A tyrosine on one of the target's helices is the landmark of this site, with aliphatic side chains and small polar residues for company. The target is sorbitol dehydrogenase from Agrobacterium larrymoorei, and the design is a 70-residue minibinder that meets it with two helices. Every structure here is a computed model, and every outcome is a prediction, not a measurement.

Target sequence: MTAELSAFIRLSSILTGYSPLKLGAAAVAPTYYRLLEKVLQPAIFEALKKSASAFSAENDAQAEADVAILLKDRMLGPVLQNLITVWYTGTWSALPAEWKQQFGDSTYDITHVVSSEAYKGGLQWLAAGGHASGANHQGFAAWSLPPQGIPA

Starting binder: LRRLFLRIAIKMVKKNLRQARAAHRAIMRSGKYPEEEVEAAEEQIDSKEDALEMLQEKLAEAEASDDDDD

Co-folded model of the target and the binder:
Amino acid sequence: MTAELSAFIRLSSILTGYSPLKLGAAAVAPTYYRLLEKVLQPAIFEALKKSASAFSAENDAQAEADVAILLKDRMLGPVLQNLITVWYTGTWSALPAEWKQQFGDSTYDITHVVSSEAYKGGLQWLAAGGHASGANHQGFAAWSLPPQGIPA
Amino acid sequence: LRRLFLRIAIKMVKKNLRQARAAHRAIMRSGKYPEEEVEAAEEQIDSKEDALEMLQEKLAEAEASDDDDD
């Protein structure tokens, strides 16, 4: 696992509250990393990577505080909000028109389902599997695939 | 704080759900989409409703812990 992907997974862990181990085991983390590279202008993606790499590796409380500050950033904040949405729903949401007016448009920044694997492997699937009532035909449970190596 | 990130997630999923519902209404109004795309739009709504419910439960649990703190 590359240092850049590891930093992305740690950022995602802070944003979602799921452990880095669980996010890595979902197998969609590289897909979401490449999604961001595709939907963001290169300079913005580099700024996101730089910020993610700068969070303290040793002080989780400080890293969480820095992520909370980054969520208020006019450029990267909305990107992080849409990243949260991707993790929970498998769906990239287009950045707001006002954001695009200020920071620029990108061809692939359109609302779309990232992939069937991302949809099935998202946090919605993990939450449903871990907290299901047991008797329901929940939509995501009907889409079940073999476990993606989720540790015990 | 954990509650901050949960509130943001709820806000974003609610927005995403409104968009999914609007897309479904447009698909139904059009009448031009194959049944498979209609069903996919319905599944998107269902999955986002499930995610929202789960997030709201997690937030309620986090808020209850604060109220129980002596």

Each step mutates the incumbent, the best design so far, and is compared with it. Mutated positions always belong to the binder, and the residues they touch belong to the target, including that tyrosine, Y88.

Problem: The binder's F5, in helix 1, nestles against the target's I14, V67, A68 and L71. What does F to Q at position 5 do?

Solution: Predicted affinity is far lower, and the model finds no convincing placement for the binder. A polar amide is probably a poor substitute for an aromatic ring on so greasy a patch.

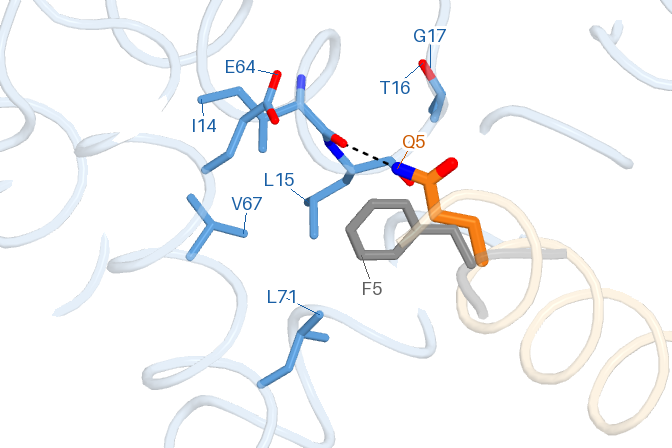
F to Q at position 5, with the old side chain in gray, the new one in orange, and target residues including I14, V67 and L71 in blue. The close-ups each come from a single predicted structure, whose polar contacts are dashed; the text counts only contacts that most of the models share.

Problem: One turn along, the binder's I8 rests against L71, Q81 and I84. How does I to F at position 8 fare?

Solution: It is predicted to bind far worse, with no reliable pose. Both side chains are hydrophobic, so the likely trouble is the ring's size or flat shape.

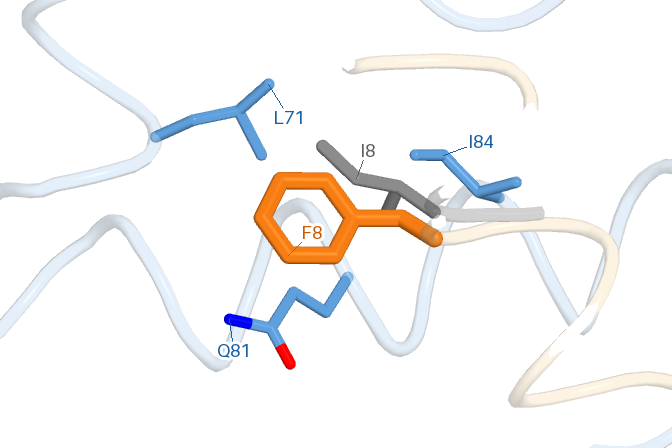
I to F at position 8, beside the target's L71, Q81 and I84.

Problem: This step combines I to L at position 8, I to V at 45, D to G at 50 and K to Q at 58. I8 contacts L71, Q81 and I84, while I45 has no steady partner, D50 grazes Q124 and K58 grazes Y18. What is the net effect?

Solution: The variant scores below the incumbent, and its placement is uncertain. Altered branching at 8 or a helix-loosening glycine could contribute, but the mutations cannot be separated.

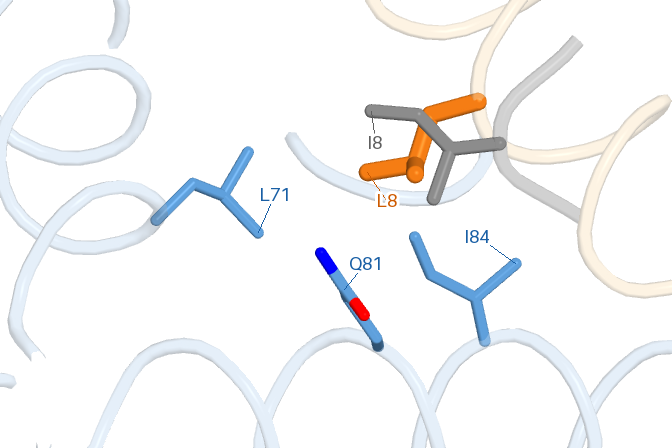
I to L at position 8, with the target's L71, Q81 and I84.

Problem: What about L to F at position 4, M to T at 12, S to M at 47 and A to L at 51? L4 brushes A68, M12 lies against Q81, S47 touches Y119 and hydrogen-bonds to Q124, and A51 also meets Q124.

Solution: The set is predicted to be strongly deleterious and yields no trustworthy complex. Losing the serine hydroxyl while adding bulk at 47 and 51 may disturb helix 2, though the helix 1 mutations could matter as much.

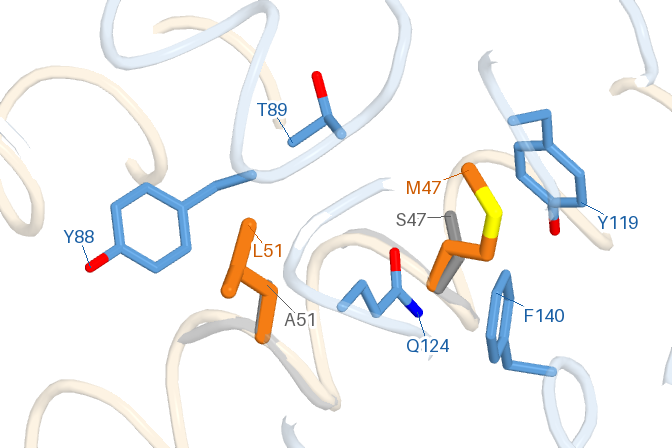
S to M at position 47 and A to L at 51, overlaid on the incumbent's pose near the target's Y88, Y119 and Q124.

Problem: Take F to R at position 5, Q to M at 44, D to E at 46 and K to A at 48. F5 covers the patch around I14, and Q44 skims T91, V113 and Y119. D46 makes no lasting contact, while K48 hydrogen-bonds to T91. What follows?

Solution: Predicted affinity is much lower, and no pose stands out. A charge on the hydrophobic patch and the loss of the T91 bond are both plausible causes.

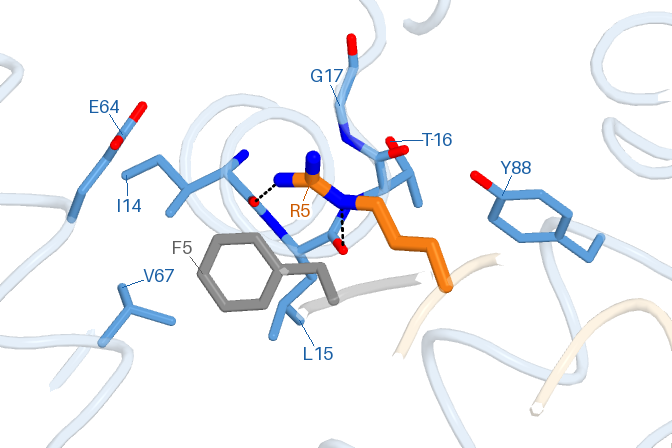
F to R at position 5, among the target's I14, L15, E64 and V67.

Problem: In helix 2, the binder's K48 donates a hydrogen bond to T91. What happens with K to N at position 48 alone?

Solution: It scores far below the incumbent, without a dependable pose. Asparagine can form hydrogen bonds too, but it is shorter and uncharged, which suggests that lysine's reach or charge matters.

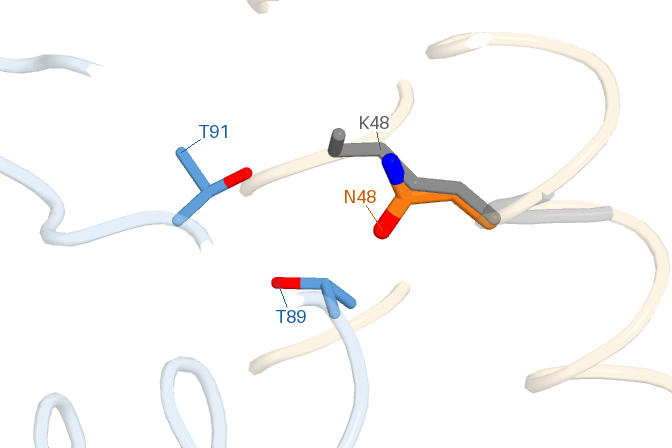
K to N at position 48, overlaid on the incumbent's pose beside the target's T89 and T91.

Problem: Next come M to Y at position 12, N to I at 16, E to R at 43 and E to N at 57. M12 leans on Q81, N16 touches T85 and hydrogen-bonds to S93, E43 just reaches Y119, and E57 has no regular partner. How does the combination compare?

Solution: It is predicted to bind much worse, and the model cannot place it with confidence. A rigid ring at 12 may fit badly, and isoleucine cannot keep the S93 bond, but neither is tested alone.

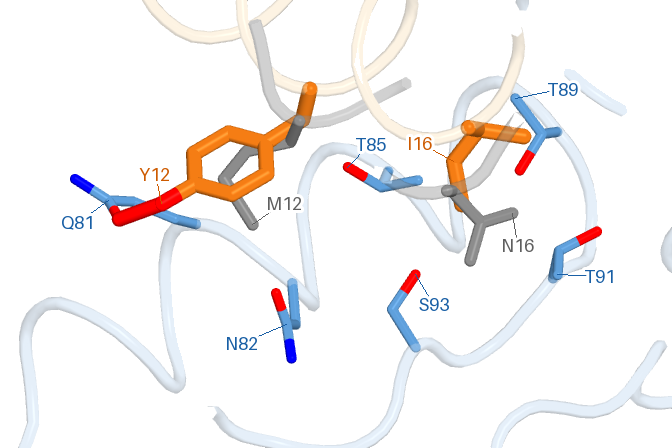
M to Y at position 12 and N to I at 16, near the target's Q81, T85 and S93.

Problem: The binder's E43 has only a glancing contact with Y119. What does shortening it, E to D at position 43, do?

Solution: The mutation is predicted to be neutral and is not kept. D43 makes a backbone hydrogen bond with Y119, and the binder's A20 picks up W143, while its A51 loses Q124. These changes may simply cancel.

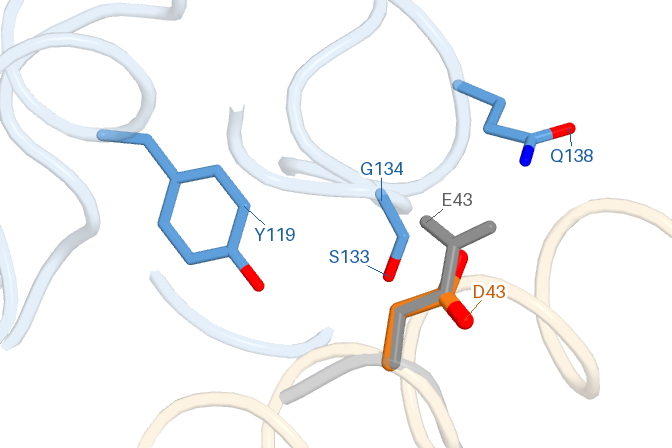
E to D at position 43, shown in the new pose with the target's Y119, S133, G134 and Q138.

Problem: The binder's K58 only brushes Y18, in a target loop. How does K to A at position 58 turn out?

Solution: Predicted affinity is lower, and the pose becomes uncertain. That faint contact does not explain the loss.

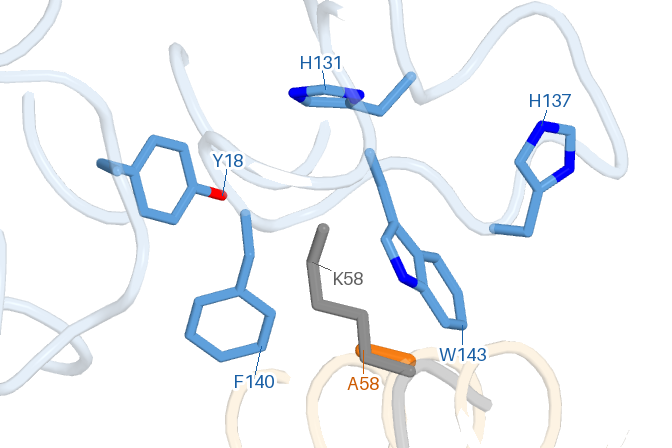
K to A at position 58, with target residues including Y18, H131 and F140.

Problem: Consider F to M at position 5, A to M at 51, L to K at 55 and K to M at 58. F5 sits on the I14 patch, A51 on Q124 and L55 on Y88, with K58 at the edge of Y18. Where does this variant land?

Solution: It scores far below the incumbent, with no clear binding geometry. Removing the ring at 5 and putting a charge beside Y88 are reasonable suspects, though the blame cannot be divided.

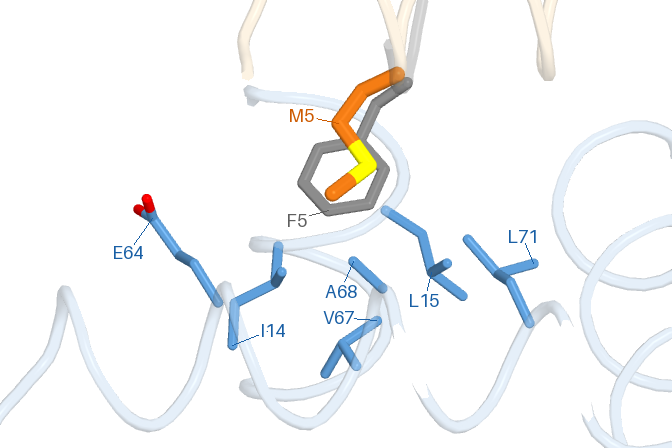
F to M at position 5, overlaid on the incumbent's pose among the target's I14, V67, A68 and L71.

Problem: What comes of I to M at position 8, M to N at 12, V to I at 38 and K to Q at 48? I8 meets L71, Q81 and I84, M12 shares Q81, V38 has no stable contact, and K48 bonds to T91.

Solution: Together they are predicted to be highly deleterious, leaving the complex unresolved. Losing K48 might be enough, as the asparagine variant suggests, and helix 1 may also pack less well.

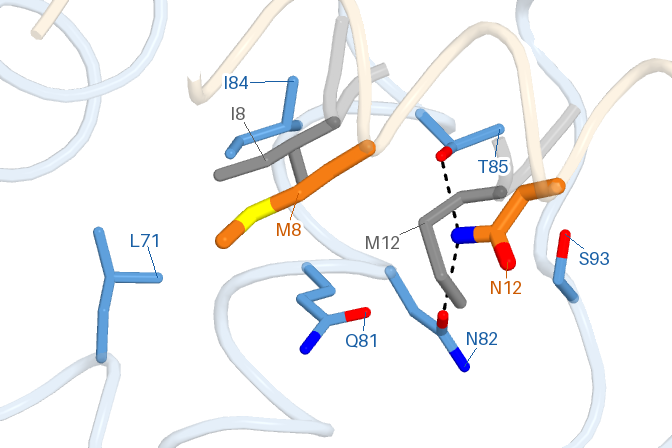
I to M at position 8 and M to N at 12, facing the target's L71, Q81, I84 and T85.

Problem: This step makes F to W at position 5, S to L at 47, D to Q at 50 and L to W at 55. F5 occupies the I14 patch, S47 engages Y119 and Q124, D50 skims Q124, and L55 contacts Y88. What does the model say?

Solution: The variant is predicted to bind far worse and has no credible pose. The tryptophans may be too large for these spots, although the lost serine hydrogen bond is another candidate.

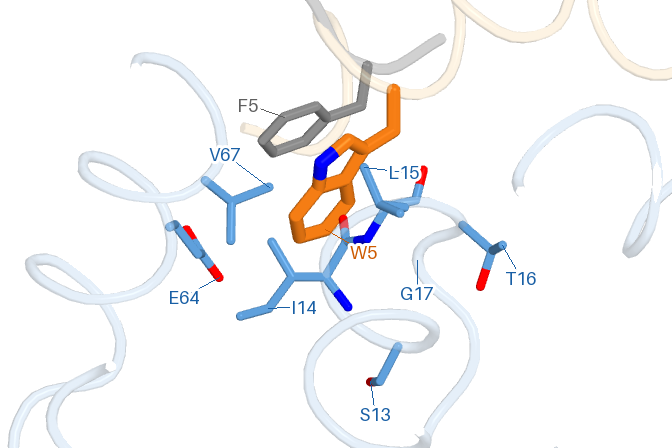
F to W at position 5, overlaid on the incumbent's pose near the target's I14, L15 and V67.

Problem: The binder's E43 still grazes Y119. What about E to T at position 43?

Solution: Predicted affinity is about the same, so the incumbent stays. T43 settles against Y119, but the closer contact apparently adds little.

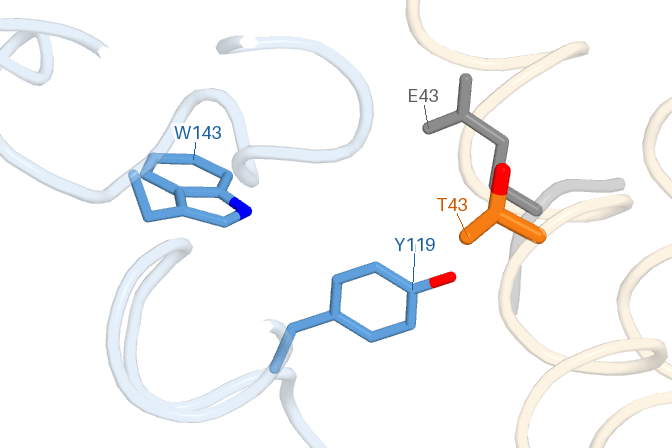
E to T at position 43, with the target's Y119 and W143.

Problem: The binder's A51 puts its methyl group against Q124. What is the effect of A to V at position 51?

Solution: It is predicted to be beneficial, and this variant becomes the incumbent. V51 keeps Q124 and also reaches Y88, probably filling space beside the ring. Elsewhere, the binder's N16 gains contact with T89 and gives up its bond to S93. Leucine and methionine appear at 51 only alongside other mutations, so the size limit is unknown.

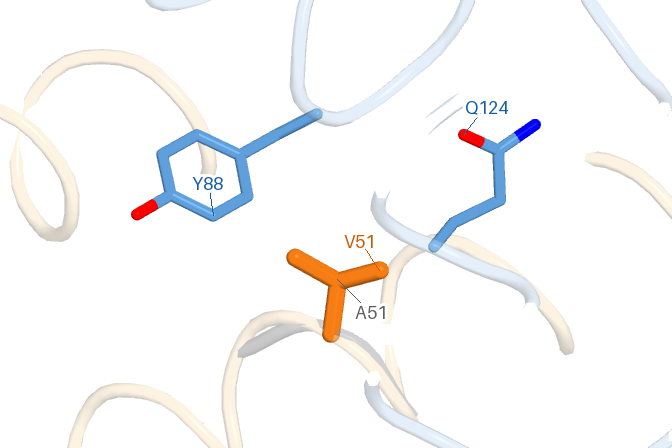
A to V at position 51, shown in the new pose with the target's Y88 and Q124.

Problem: Near the start of helix 1, the binder's L4 lightly touches A68. With V51 in place, how does L to P at position 4 do?

Solution: It scores level with the incumbent and is not carried forward. P4 has no persistent contact, and the pose shifts: the binder's K48 trades packing with T89 for a bond to T91, and its L1 leaves A65. Proline is often tolerated in a helix's first turn, which may apply here.

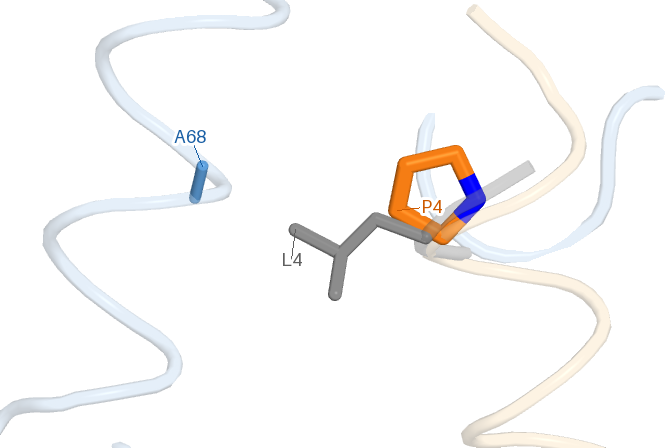
L to P at position 4, beside the target's A68.

Problem: Now take L to S at position 1, N to S at 16, Q to E at 19 and E to D at 43. In the incumbent, L1 lies against E64 and A65, N16 meets T85 and T89, Q19 brushes S93, and E43 hydrogen-bonds to H137. What results?

Solution: Predicted affinity is much higher, and all four mutations join V51 in a new incumbent. In a shifted pose, E19 hydrogen-bonds to S93 and D43 rests against F140, while S1 only grazes E64 and S16 skims T85, T89 and T91. The binder's K48 regains its bond to T91, as its V51 loses Q124 and its M54 loses A127.

A carboxylate is a good acceptor for a serine hydroxyl, and the smaller side chains may let the binder reseat. No single mutation can take the credit, and D43 alone is predicted to be neutral in the starting design.

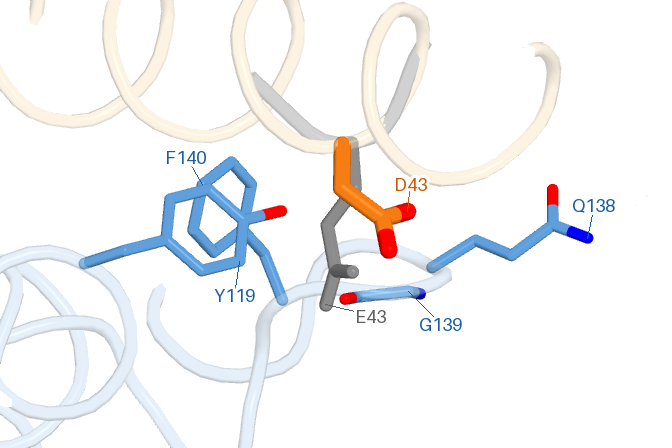
E to D at position 43, shown in the new pose with the target's Y119, Q138, G139 and F140.

Problem: The binder's K48 now lies along T89 while bonding to T91. What does K to Y at position 48 bring?

Solution: It is predicted to bind worse and is dropped. Y48 keeps both interactions in a shifted pose, so the contacts do not account for the result. Lysine's charge or flexibility may be what is missed.

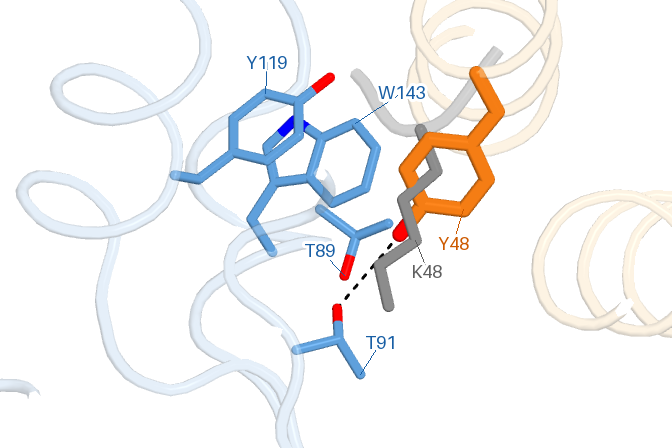
K to Y at position 48, near the target's T89, T91, Y119 and W143.

Problem: The binder's D46 has no steady partner on the target. How does D to W at position 46 compare?

Solution: Predicted affinity is essentially unchanged, and the incumbent stands. The pose moves, W46 just reaches H137, and the binder's D43 gains a backbone hydrogen bond with Y119. The position seems too peripheral for a large ring to matter.

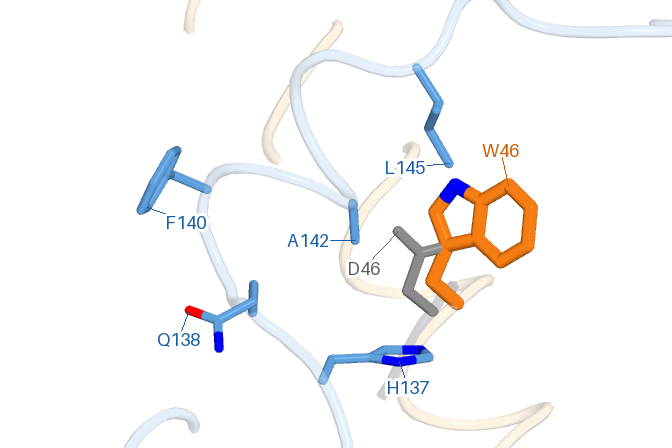
D to W at position 46, with target residues including H137, Q138 and F140.

Problem: In helix 1, the binder's A9 sits against Y88. What happens with A to M at position 9?

Solution: The mutation is predicted to be strongly deleterious, and no reliable complex emerges. Alanine probably lets the helix approach Y88 closely, leaving no room for a long side chain.

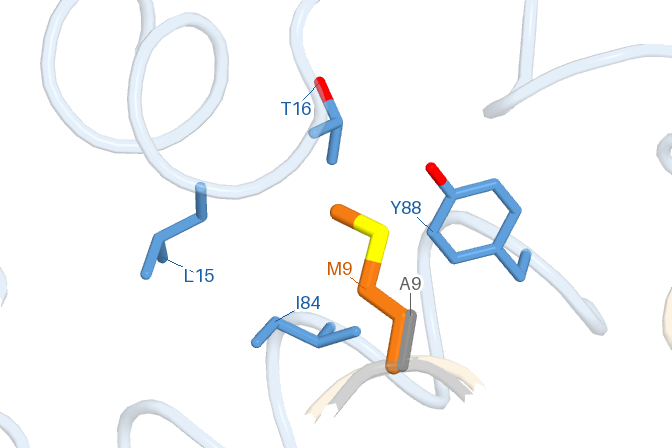
A to M at position 9, overlaid on the incumbent's pose among the target's L15, T16, I84 and Y88.

The best design overall carries S1, S16, E19, D43 and V51. It is predicted to bind far better than the start, and its interface is modeled with confidence.

Final binder: SRRLFLRIAIKMVKKSLREARAAHRAIMRSGKYPEEEVEAAEDQIDSKEDVLEMLQEKLAEAEASDDDDD

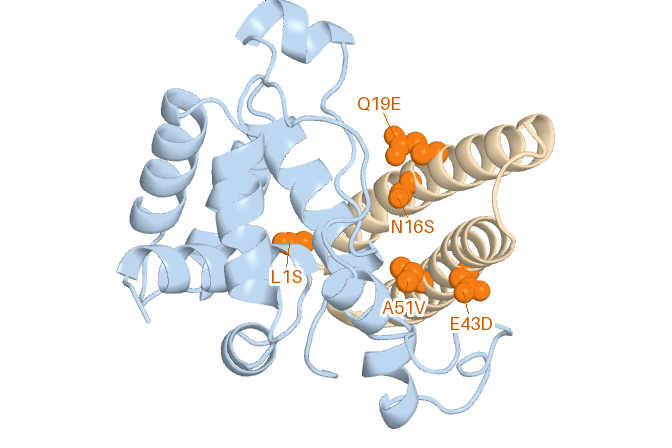
The whole final complex, with the target in pale blue, the binder in pale orange, and side chains that differ from the start as orange spheres.

The predictions favor a binder with closely fitted hydrophobic side chains in two places. On the aliphatic patch, the binder's F5 covers the target's I14, L15, V67, A68 and L71, with I8 against L71 and M12 nearby against Q81. Around the target's Y88 gather the binder's A9, V51, M54 and L55. Size preferences there are local: valine scores above alanine at 51, whereas alanine scores far above methionine at 9. The case for M12, M54 and L55 rests mainly on contacts, since none is mutated alone.

On the polar side, the models favor lysine at 48, reaching the target's T89 and T91. They also favor, as a group, serines at 1 and 16, a glutamate at 19 that bonds to S93, and an aspartate at 43 against F140. The binder's Q44 and S47 complete this edge against the target's Y119 and F140, respectively.

Positions 4, 43 and 46 tolerate the single mutations tried. The predictions argue against a polar residue at 5, an aromatic ring at 8, bulk at 9, replacing K48, and trimming K58 to alanine, however faint its contact looks.